# Side-chain swaps in a minibinder for a SAM-dependent methyltransferase

The target was a SAM-dependent methyltransferase.

Target sequence: MSTNGSNSTFVVRPIGRVHRAESGHYVQLDAAYRPGLKQLQHFSHVIVLWWATEQDAPEARAQLTCYPPYAPDKLTGVFATRAEYRPNPIGMTVCALTGLDEETGILRLRNIDAFDNTPVVDVKGYFPVCDRVNDATIPAWLDWGIDHLPDEGMGLYEEYEAETV

Starting minibinder: MKTKKQILNLYSYMFGRLSQRHPGLSLENFRRRMLDWLENGGNDEKAKAAFKKIFRDQVREAR

A model of the two together, with the target as the first chain:
């Protein structure tokens, strides 16, 4: 018989990794998962779910509140933030897909806001019917003077990876 | 046109993301330096370069 905890613990496996190279940004899927890429080339954007390895420690995963960096006077529950420290350190980026090679498992991305060598746990095509909300409201402290980042992101990850080698 | 506060908070969000691989960095120190830069003629067009310099300086100082 299954134990009482059969649904309280899950196994999440990496299916690939993030690469930030001079040739560009991409995700490469492990060979076993490459058939899952069929038809994904028809999407302009994909959702990449990645594992925030830097926050995969018991203390970070037990954290349920924080003072966000953009609102350091606001005690905030982690679910009202996009912080990587949280019970399951899953990151999410909507990425512009600029190329797809099913045989090599390479998804070329204009940007992804994750570090080099970050494990990828899932990829989904971006479905506007499901994923776009036109009239969403947000807390005032999230009004940063823009309504979305460009597909290229802010260009900050590459600079600091090179500087910290 | 972003306000100084909007610029500060956007780059503070980015600091939170990028500092995860750099133990010993201080958000308070970053925000103080970034705000000082903004109050002394900084603007949105130059904010990326200012962020890079402030971040790099703090990484070096933490060594």
């Amino acid at each position: 018989m299954s134990t009482n905890g059969s649904n309280s613990t899950f196994v999440v496996r990496p299916i690939g990794r993030v690469h930030r190279a001079e040739s560009g940004h991409y995700v490469q899927l492990d060979a076993a998962y490459r058939p899952g890429l069929k038809q994904l080339q028809h999407f302009s954007h994909v959702i990449v779910l990645w594992w925030a390895t830097e926050q995969d420690a018991p203390e970070a995963r037990a954290q349920l509140t924080c003072y966000p960096p953009y609102a350091p006077d606001k005690l905030t529950g982690v679910f009202a933030t996009r912080a990587e420290y949280r019970p399951n350190p899953i990151g999410m980026t909507v990425c512009a897909l600029t190329g797809l090679d099913e045989e090599t498992g390479i998804l070329r991305l204009r940007n992804i806001d994750a570090f080099d060598n970050t494990p990828v746990v899932d990829v989904k095509g971006y479905f506007p019917v499901c994923d776009r909300v036109n009239d969403a409201t947000i807390p005032a402290w999230l009004d940063w003077g823009i309504d979305h980042l460009p597909d290229e992101g802010m260009g900050l990850y590459e600079e600091y990876e090179a500087e910290t080698v | 046109m972003k306000t100084k506060k909007q610029i500060l908070n956007l780059y503070s969000y980015m600091f939170g993301r990028l500092s995860q691989r750099h133990p010993g960095l201080s958000l308070e120190n970053f925000r103080r330096r970034m705000l000082d830069w903004l109050e002394n003629g900084g603007n949105d067009e130059k904010a990326k370069a200012a962020f890079k310099k402030i971040f790099r300086d703090q990484v070096r100082e933490a060594r």

All structures and binding outcomes described here were computed, and none was measured.

## Step 1: R17K and H22Y

Following R17K and H22Y, the binder was predicted to bind more strongly than the starting design. In its first helix, K17 kept the arginine's salt bridges to target E84 and D113. In the following loop, H22 had made no lasting contact, whereas Y22 lay against target Y160 and hydrogen-bonded to its backbone. This new attachment was a plausible source of the gain, though the swaps came together. Both were carried forward into the reference, the best design so far, on which each next step was built.

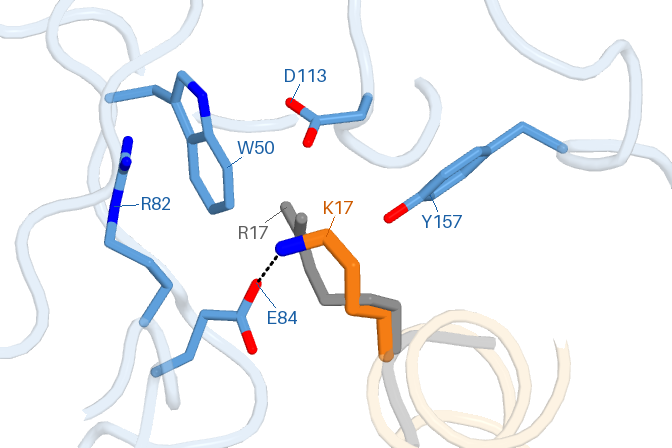
R17K is shown with target R82, E84 and D113, with the old side chain in gray, the new one in orange and target residues in blue. Each close-up shows one of several predicted models, with close polar atoms joined by dashes; the discussion ignores those that don't recur across predictions.

## Step 2: K17R

The short version for K17R: likely no change in binding. The restored arginine paired with target E84 and D113 as lysine had, and added a hydrogen bond to the D113 backbone. Either positive side chain seemed to suit this acidic patch, which pointed to H22Y as the useful swap in step 1. The reference kept K17.

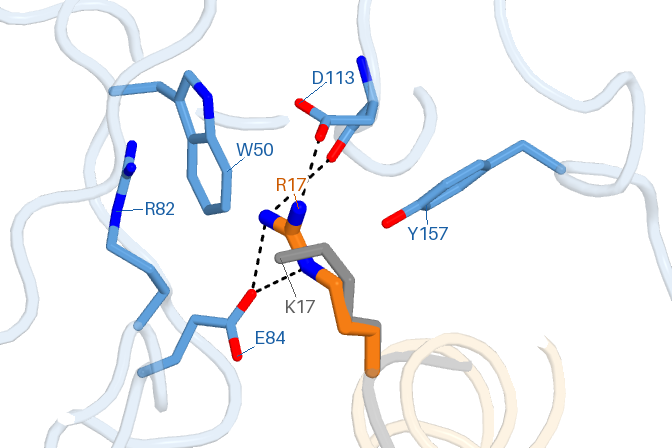
K17R is shown with target R82, E84 and D113.

## Step 3: R21Y

The binder bearing R21Y underperformed the reference in the predictions. Near the end of the first helix, R21 had rested against target E54 and F115 and formed a salt bridge with E54. Tyrosine touched both and reached target Y160, but the added surface apparently did not repay the lost charge pair. R21 stayed.

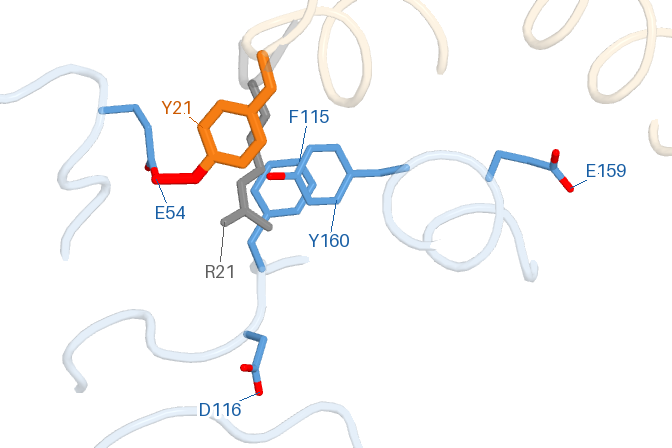
R21Y is shown with target E54, F115 and Y160.

## Step 4: Y13D and R63K

What Y13D and R63K did to predicted binding was weaken it. Y13, in the first helix, had nestled against target Y70 and W144. Aspartate still touched both, but offered a small charged group in place of a broad ring. The binder's terminal R63 had only grazed target E161 and E163, and lysine made no persistent contact. Y13D was thus the likelier cause, although it was not tested alone. Neither swap was kept.

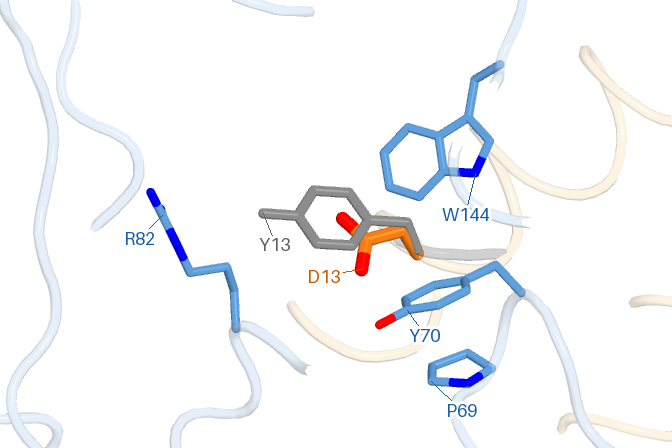
Y13D is shown with target Y70 and W144.

## Step 5: R21F

Following R21F, the binder was expected to bind more weakly. Like tyrosine, phenylalanine met target E54, F115 and Y160 without a salt bridge, and binder Q20 also lost its hydrogen bond to target E84. Rings with and without a hydroxyl had now fallen short, suggesting that charge mattered at this position. The swap was dropped.

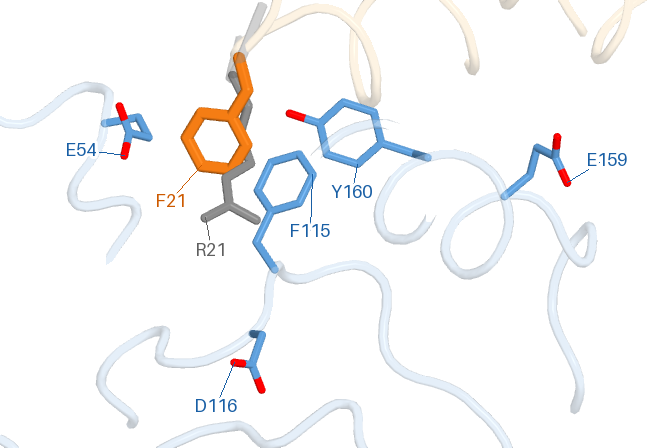
R21F is shown with target E54, F115 and Y160.

## Step 6: Q6M

The short version for Q6M: likely worse binding. Early in the first helix, Q6 had hydrogen-bonded to target D143 and leaned on W144 and G145. Methionine touched D143 and W144 but had no hydrogen-bond donor to offer the carboxylate, which probably explained the loss. Q6 was retained.

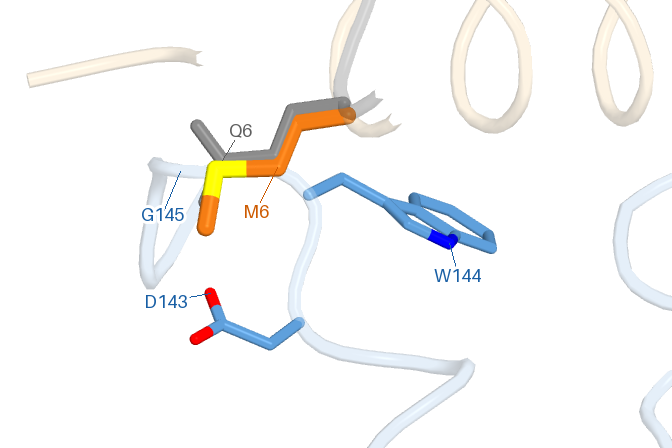
Q6M is shown with target D143, W144 and G145.

## Step 7: R21K

The binder bearing R21K outperformed the reference in the model. Lysine kept the contact with target F115, while its salt bridge went to target E159 in place of E54. Unlike the aromatic replacements, it combined a hydrocarbon stem with a positive tip. The new pairing may have been better placed, though the contacts alone did not establish why lysine beat arginine. This design became the reference.

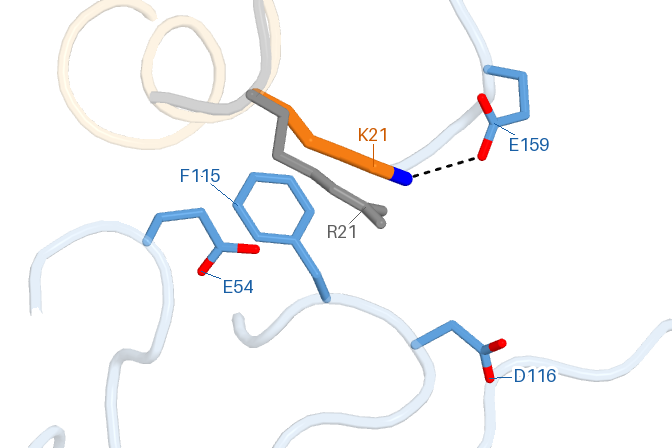
R21K is shown with target E54, F115 and E159.

## Step 8: L27V

What L27V did to computed binding was weaken it. In the second helix, both leucine and valine touched target P69. The shorter valine may have fitted less snugly, and contacts shifted elsewhere, with binder L18 leaving target L156 for Y160. No clear cause emerged, and L27 stayed.

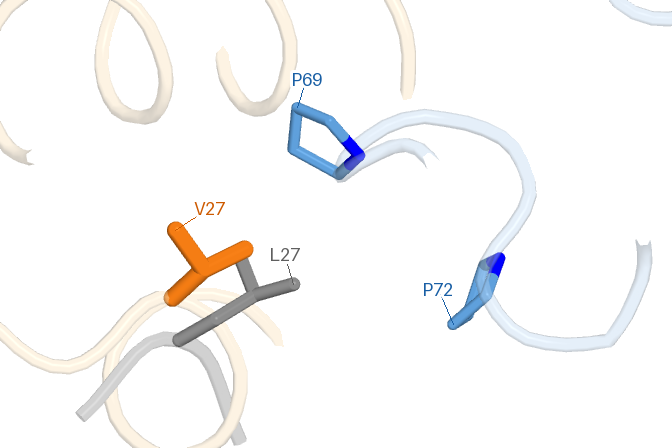
L27V is shown with target P69 and P72.

## Step 9: F51Y and K52E

Following F51Y and K52E, the binder was predicted to bind far more weakly. Both positions lay in the third helix, where Y51 preserved the phenylalanine's contact with target L156. K52 had hydrogen-bonded to the backbone of target G155, lain along L156 and Y160, and formed a salt bridge with E158. Glutamate gave these up and brought a negative charge close to target E159. Charge reversal was the likelier cause, but a cost from F51Y could not be excluded. Both were discarded.

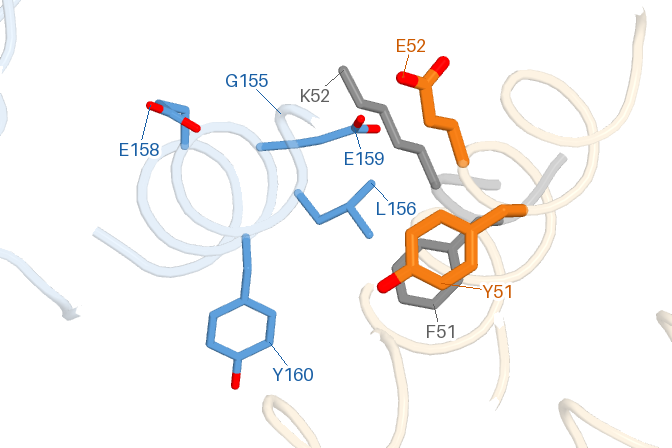
K52E and F51Y are shown with target G155, L156, E158, E159 and Y160.

## Step 10: Y22F

The short version for Y22F: likely worse binding. The binder's loop still presented a ring to target Y160, and now touched target E163 and T164, but its hydrogen bond to the Y160 backbone was gone. The tyrosine hydroxyl therefore seemed to contribute something that extra surface contact could not replace. Y22 remained.

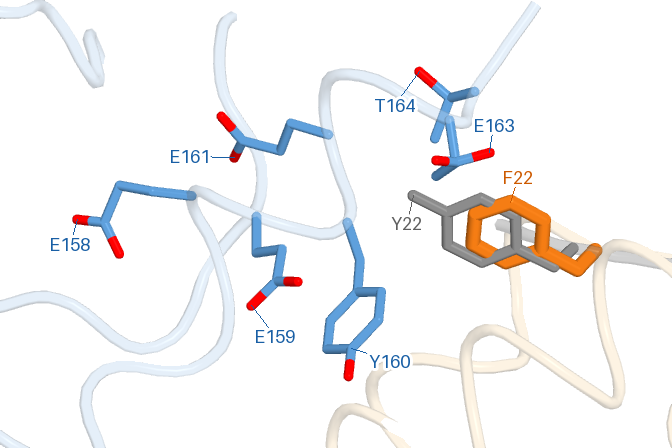
Y22F is shown with target Y160, E163 and T164.

## Step 11: Y22W and R31E

The binder bearing Y22W and R31E fell far below the reference in the predictions. Previously, Y22 had engaged target Y160, while R31 in the second helix had hydrogen-bonded to the backbone of target P69 and rested on P72. Tryptophan was bulkier than tyrosine, and glutamate could not donate arginine's hydrogen bond. The variant could not be placed reliably on the target, so its contacts were unknown and neither swap could be singled out. Neither was kept.

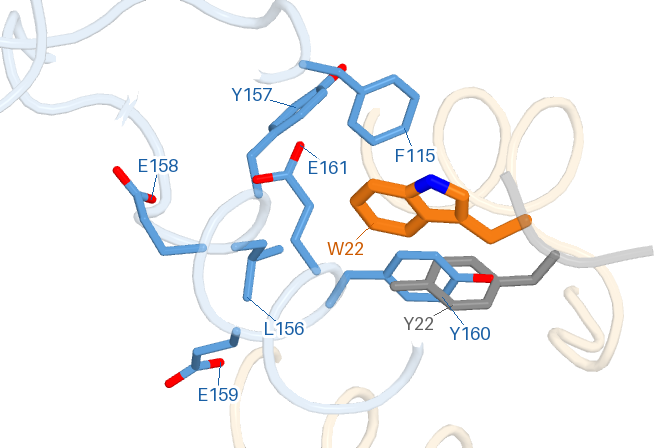
Y22W is shown with target residues including F115, E159 and Y160.

## Step 12: R31F

What R31F did to predicted binding was weaken it severely. The binding arrangement was again too uncertain to interpret. Phenylalanine had no side-chain donor for the backbone of target P69, a possible reason for the drop. A change at binder position 31 alone was evidently enough for a large loss, and R31 stayed.

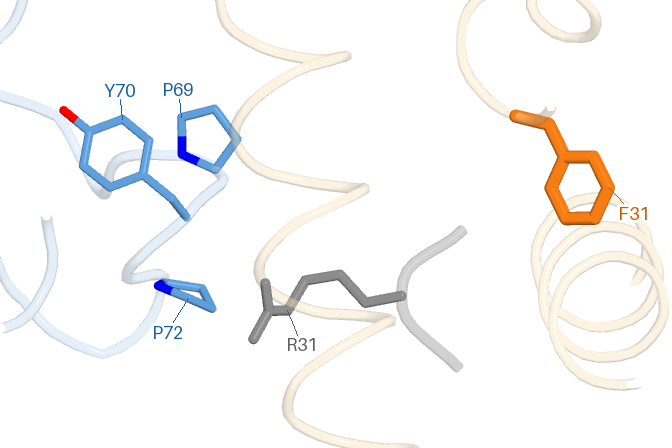
R31F is shown with target P69, Y70 and P72, with the variant laid onto the earlier design's pose.

## Step 13: M14F

Following M14F, the binder was predicted to bind more strongly. In the middle of the first helix, methionine had touched target M154 and L156. Phenylalanine kept those neighbours and extended to target L149 and Y157. Its broad, rigid ring appeared to fill this hydrophobic patch more completely, and the design became the reference.

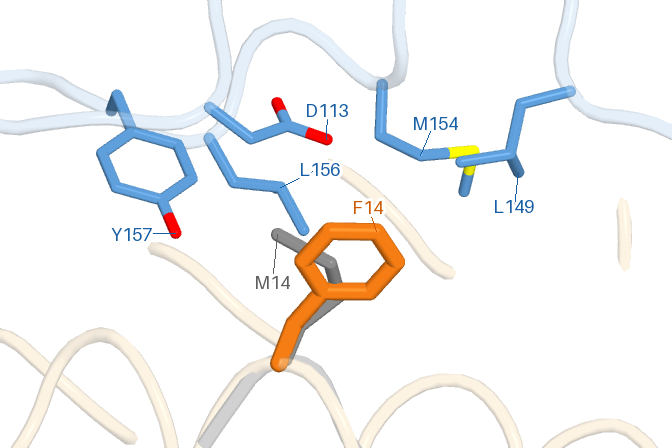
M14F is shown with target L149, M154, L156 and Y157.

## Step 14: R31Y

The short version for R31Y: likely far worse binding. Tyrosine still met target P72 but did not reproduce the hydrogen bond to the P69 backbone, despite its hydroxyl. Together with R31F, this suggested that covering the proline was insufficient without arginine's long, flexible donor. The swap was discarded.

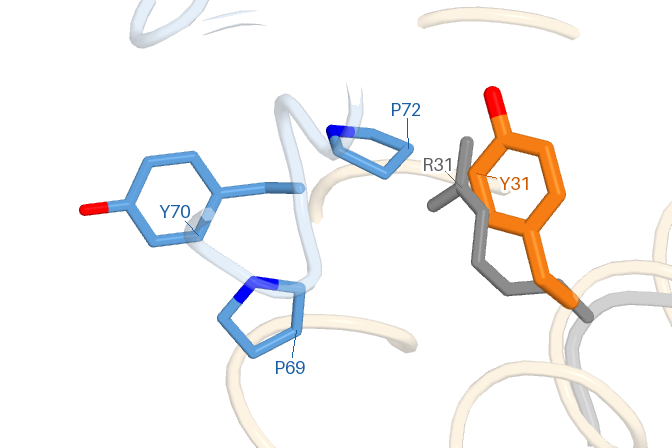
R31Y is shown with target P69, Y70 and P72.

## Step 15: Q20N and F51I

The binder bearing Q20N and F51I did far worse than the reference in the model. Q20, late in the first helix, had hydrogen-bonded to target Q55 and E84. The shorter N20 lost E84, touched target Y85, and bonded to Q55 only through a backbone interaction. Meanwhile, I51 gave up the phenylalanine's contact with target L156 and merely brushed Y160. Either loss of reach could have mattered, and both swaps were dropped.

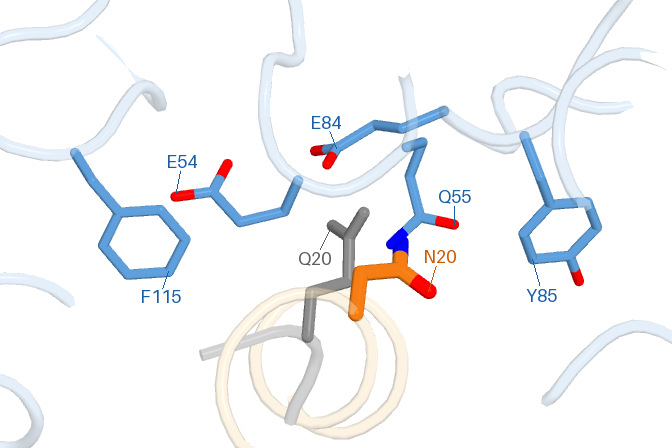
Q20N is shown with target E54, Q55, E84 and Y85.

## Step 16: F14T and V59L

What F14T and V59L did to expected binding was weaken it greatly. The small, polar T14 retained only target L156, abandoning L149, M154 and Y157. In the third helix, V59 had touched target Y160, whereas leucine found no stable partner. Emptying the hydrophobic patch fitted the lesson of step 13, but the share of each swap was unresolved. Neither was kept.

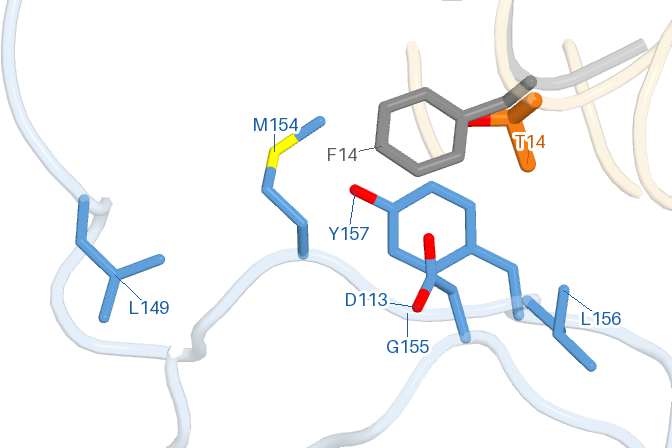
F14T is shown with target L149, M154, L156 and Y157.

## Step 17: Y11F

Following Y11F, the binder was predicted to bind about as strongly as before. Both rings, projecting from the first helix, lay against target M154 and L156. Unlike Y22, this tyrosine had made no hydrogen bond to the target, which probably made its hydroxyl dispensable. The reference kept Y11.

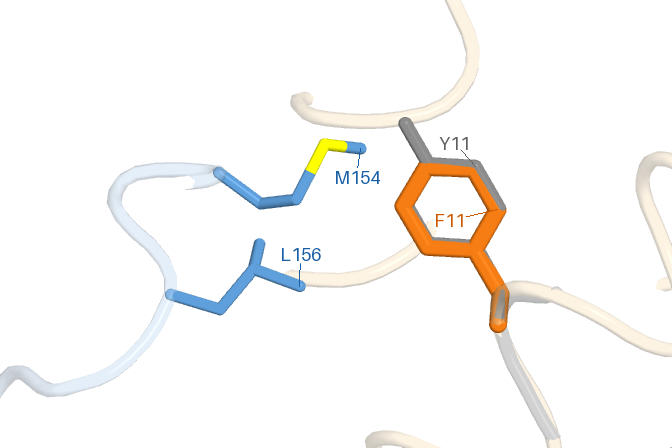
Y11F is shown with target M154 and L156.

## Step 18: Q20E

The short version for Q20E: likely far worse binding. Glutamate matched glutamine in size but replaced a donating amide with a negative charge beside target E84. The hydrogen bond to E84 vanished, leaving a backbone interaction with target Q55 and contact with Y85. Repulsion probably compounded the loss of the bond, which N20 had also lacked. Q20 stayed.

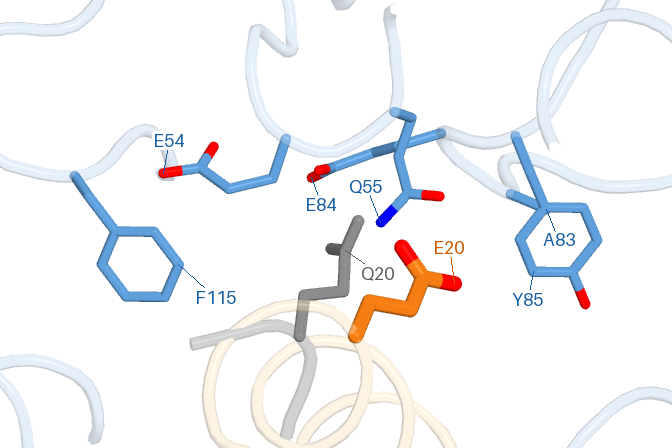
Q20E is shown with target E54, Q55, E84 and Y85.

## Step 19: R31V and K52H

The binder bearing R31V and K52H underperformed the reference by a wide predicted margin. Valine lost the arginine's hold on target P69 and P72. H52 kept the bond to the target's G155 backbone and added one to E159, but lost the E158 salt bridge and the Y160 contact. Earlier results at position 31 made R31V suspect, without clearing K52H. Both were discarded.

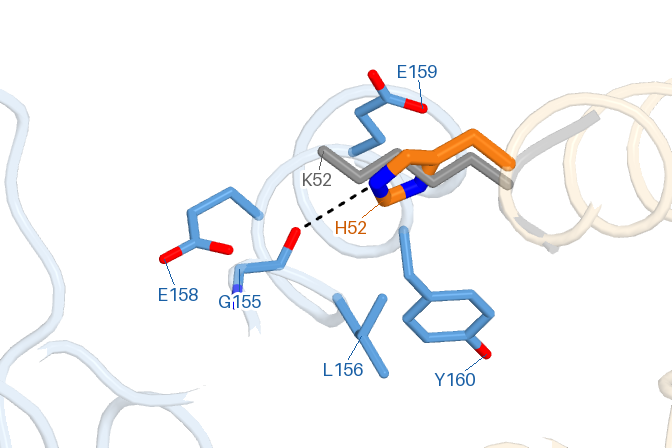
K52H is shown with target G155, L156, E158, E159 and Y160.

## The resulting design

The best design was the reference from step 13, carrying M14F, R17K, R21K and H22Y. It was predicted to bind far better than the starting design, with a confidently modelled interface.

Final sequence: MKTKKQILNLYSYFFGKLSQKYPGLSLENFRRRMLDWLENGGNDEKAKAAFKKIFRDQVREAR

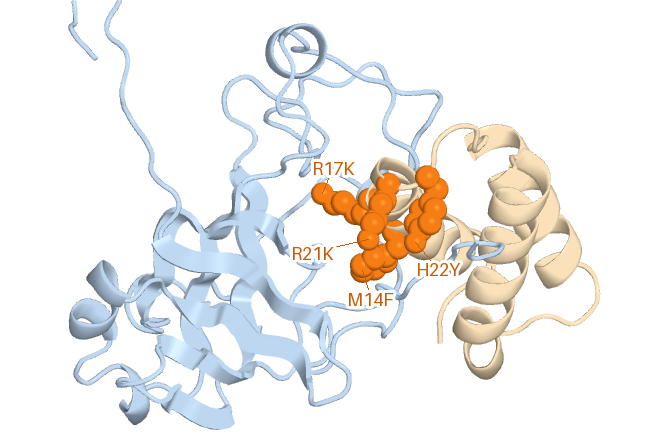
The final complex is shown with the target in pale blue, the binder in pale orange and the side chains that differ from the start as orange spheres.

## What the target wanted from a binder

The predictions favored large nonpolar side chains against the target's hydrophobic loop residues. Phenylalanine at binder position 14 covered target L149, M154, L156 and Y157, and either tyrosine or phenylalanine served at position 11. Leucine was preferred to valine at position 27, beside target P69. Paired swaps gave more tentative support to binder Y13, against target Y70 and W144, and to binder F51, against target L156.

Near the target's acidic residues, the predictions favored positive charge: lysine or arginine at binder position 17 for E84 and D113, lysine at 21 for E159, and probably lysine at 52 for E158. They also favored well-placed hydrogen-bond donors, namely binder Q6 for target D143, Q20 for target Q55 and E84, Y22 for the target's Y160 backbone, and R31 for its P69 backbone.

The changes to avoid were removing those donors, putting an aromatic ring at binder position 21, and placing a negative charge at position 20 or, probably, 52. Every variant that replaced binder R31 was predicted to bind far worse.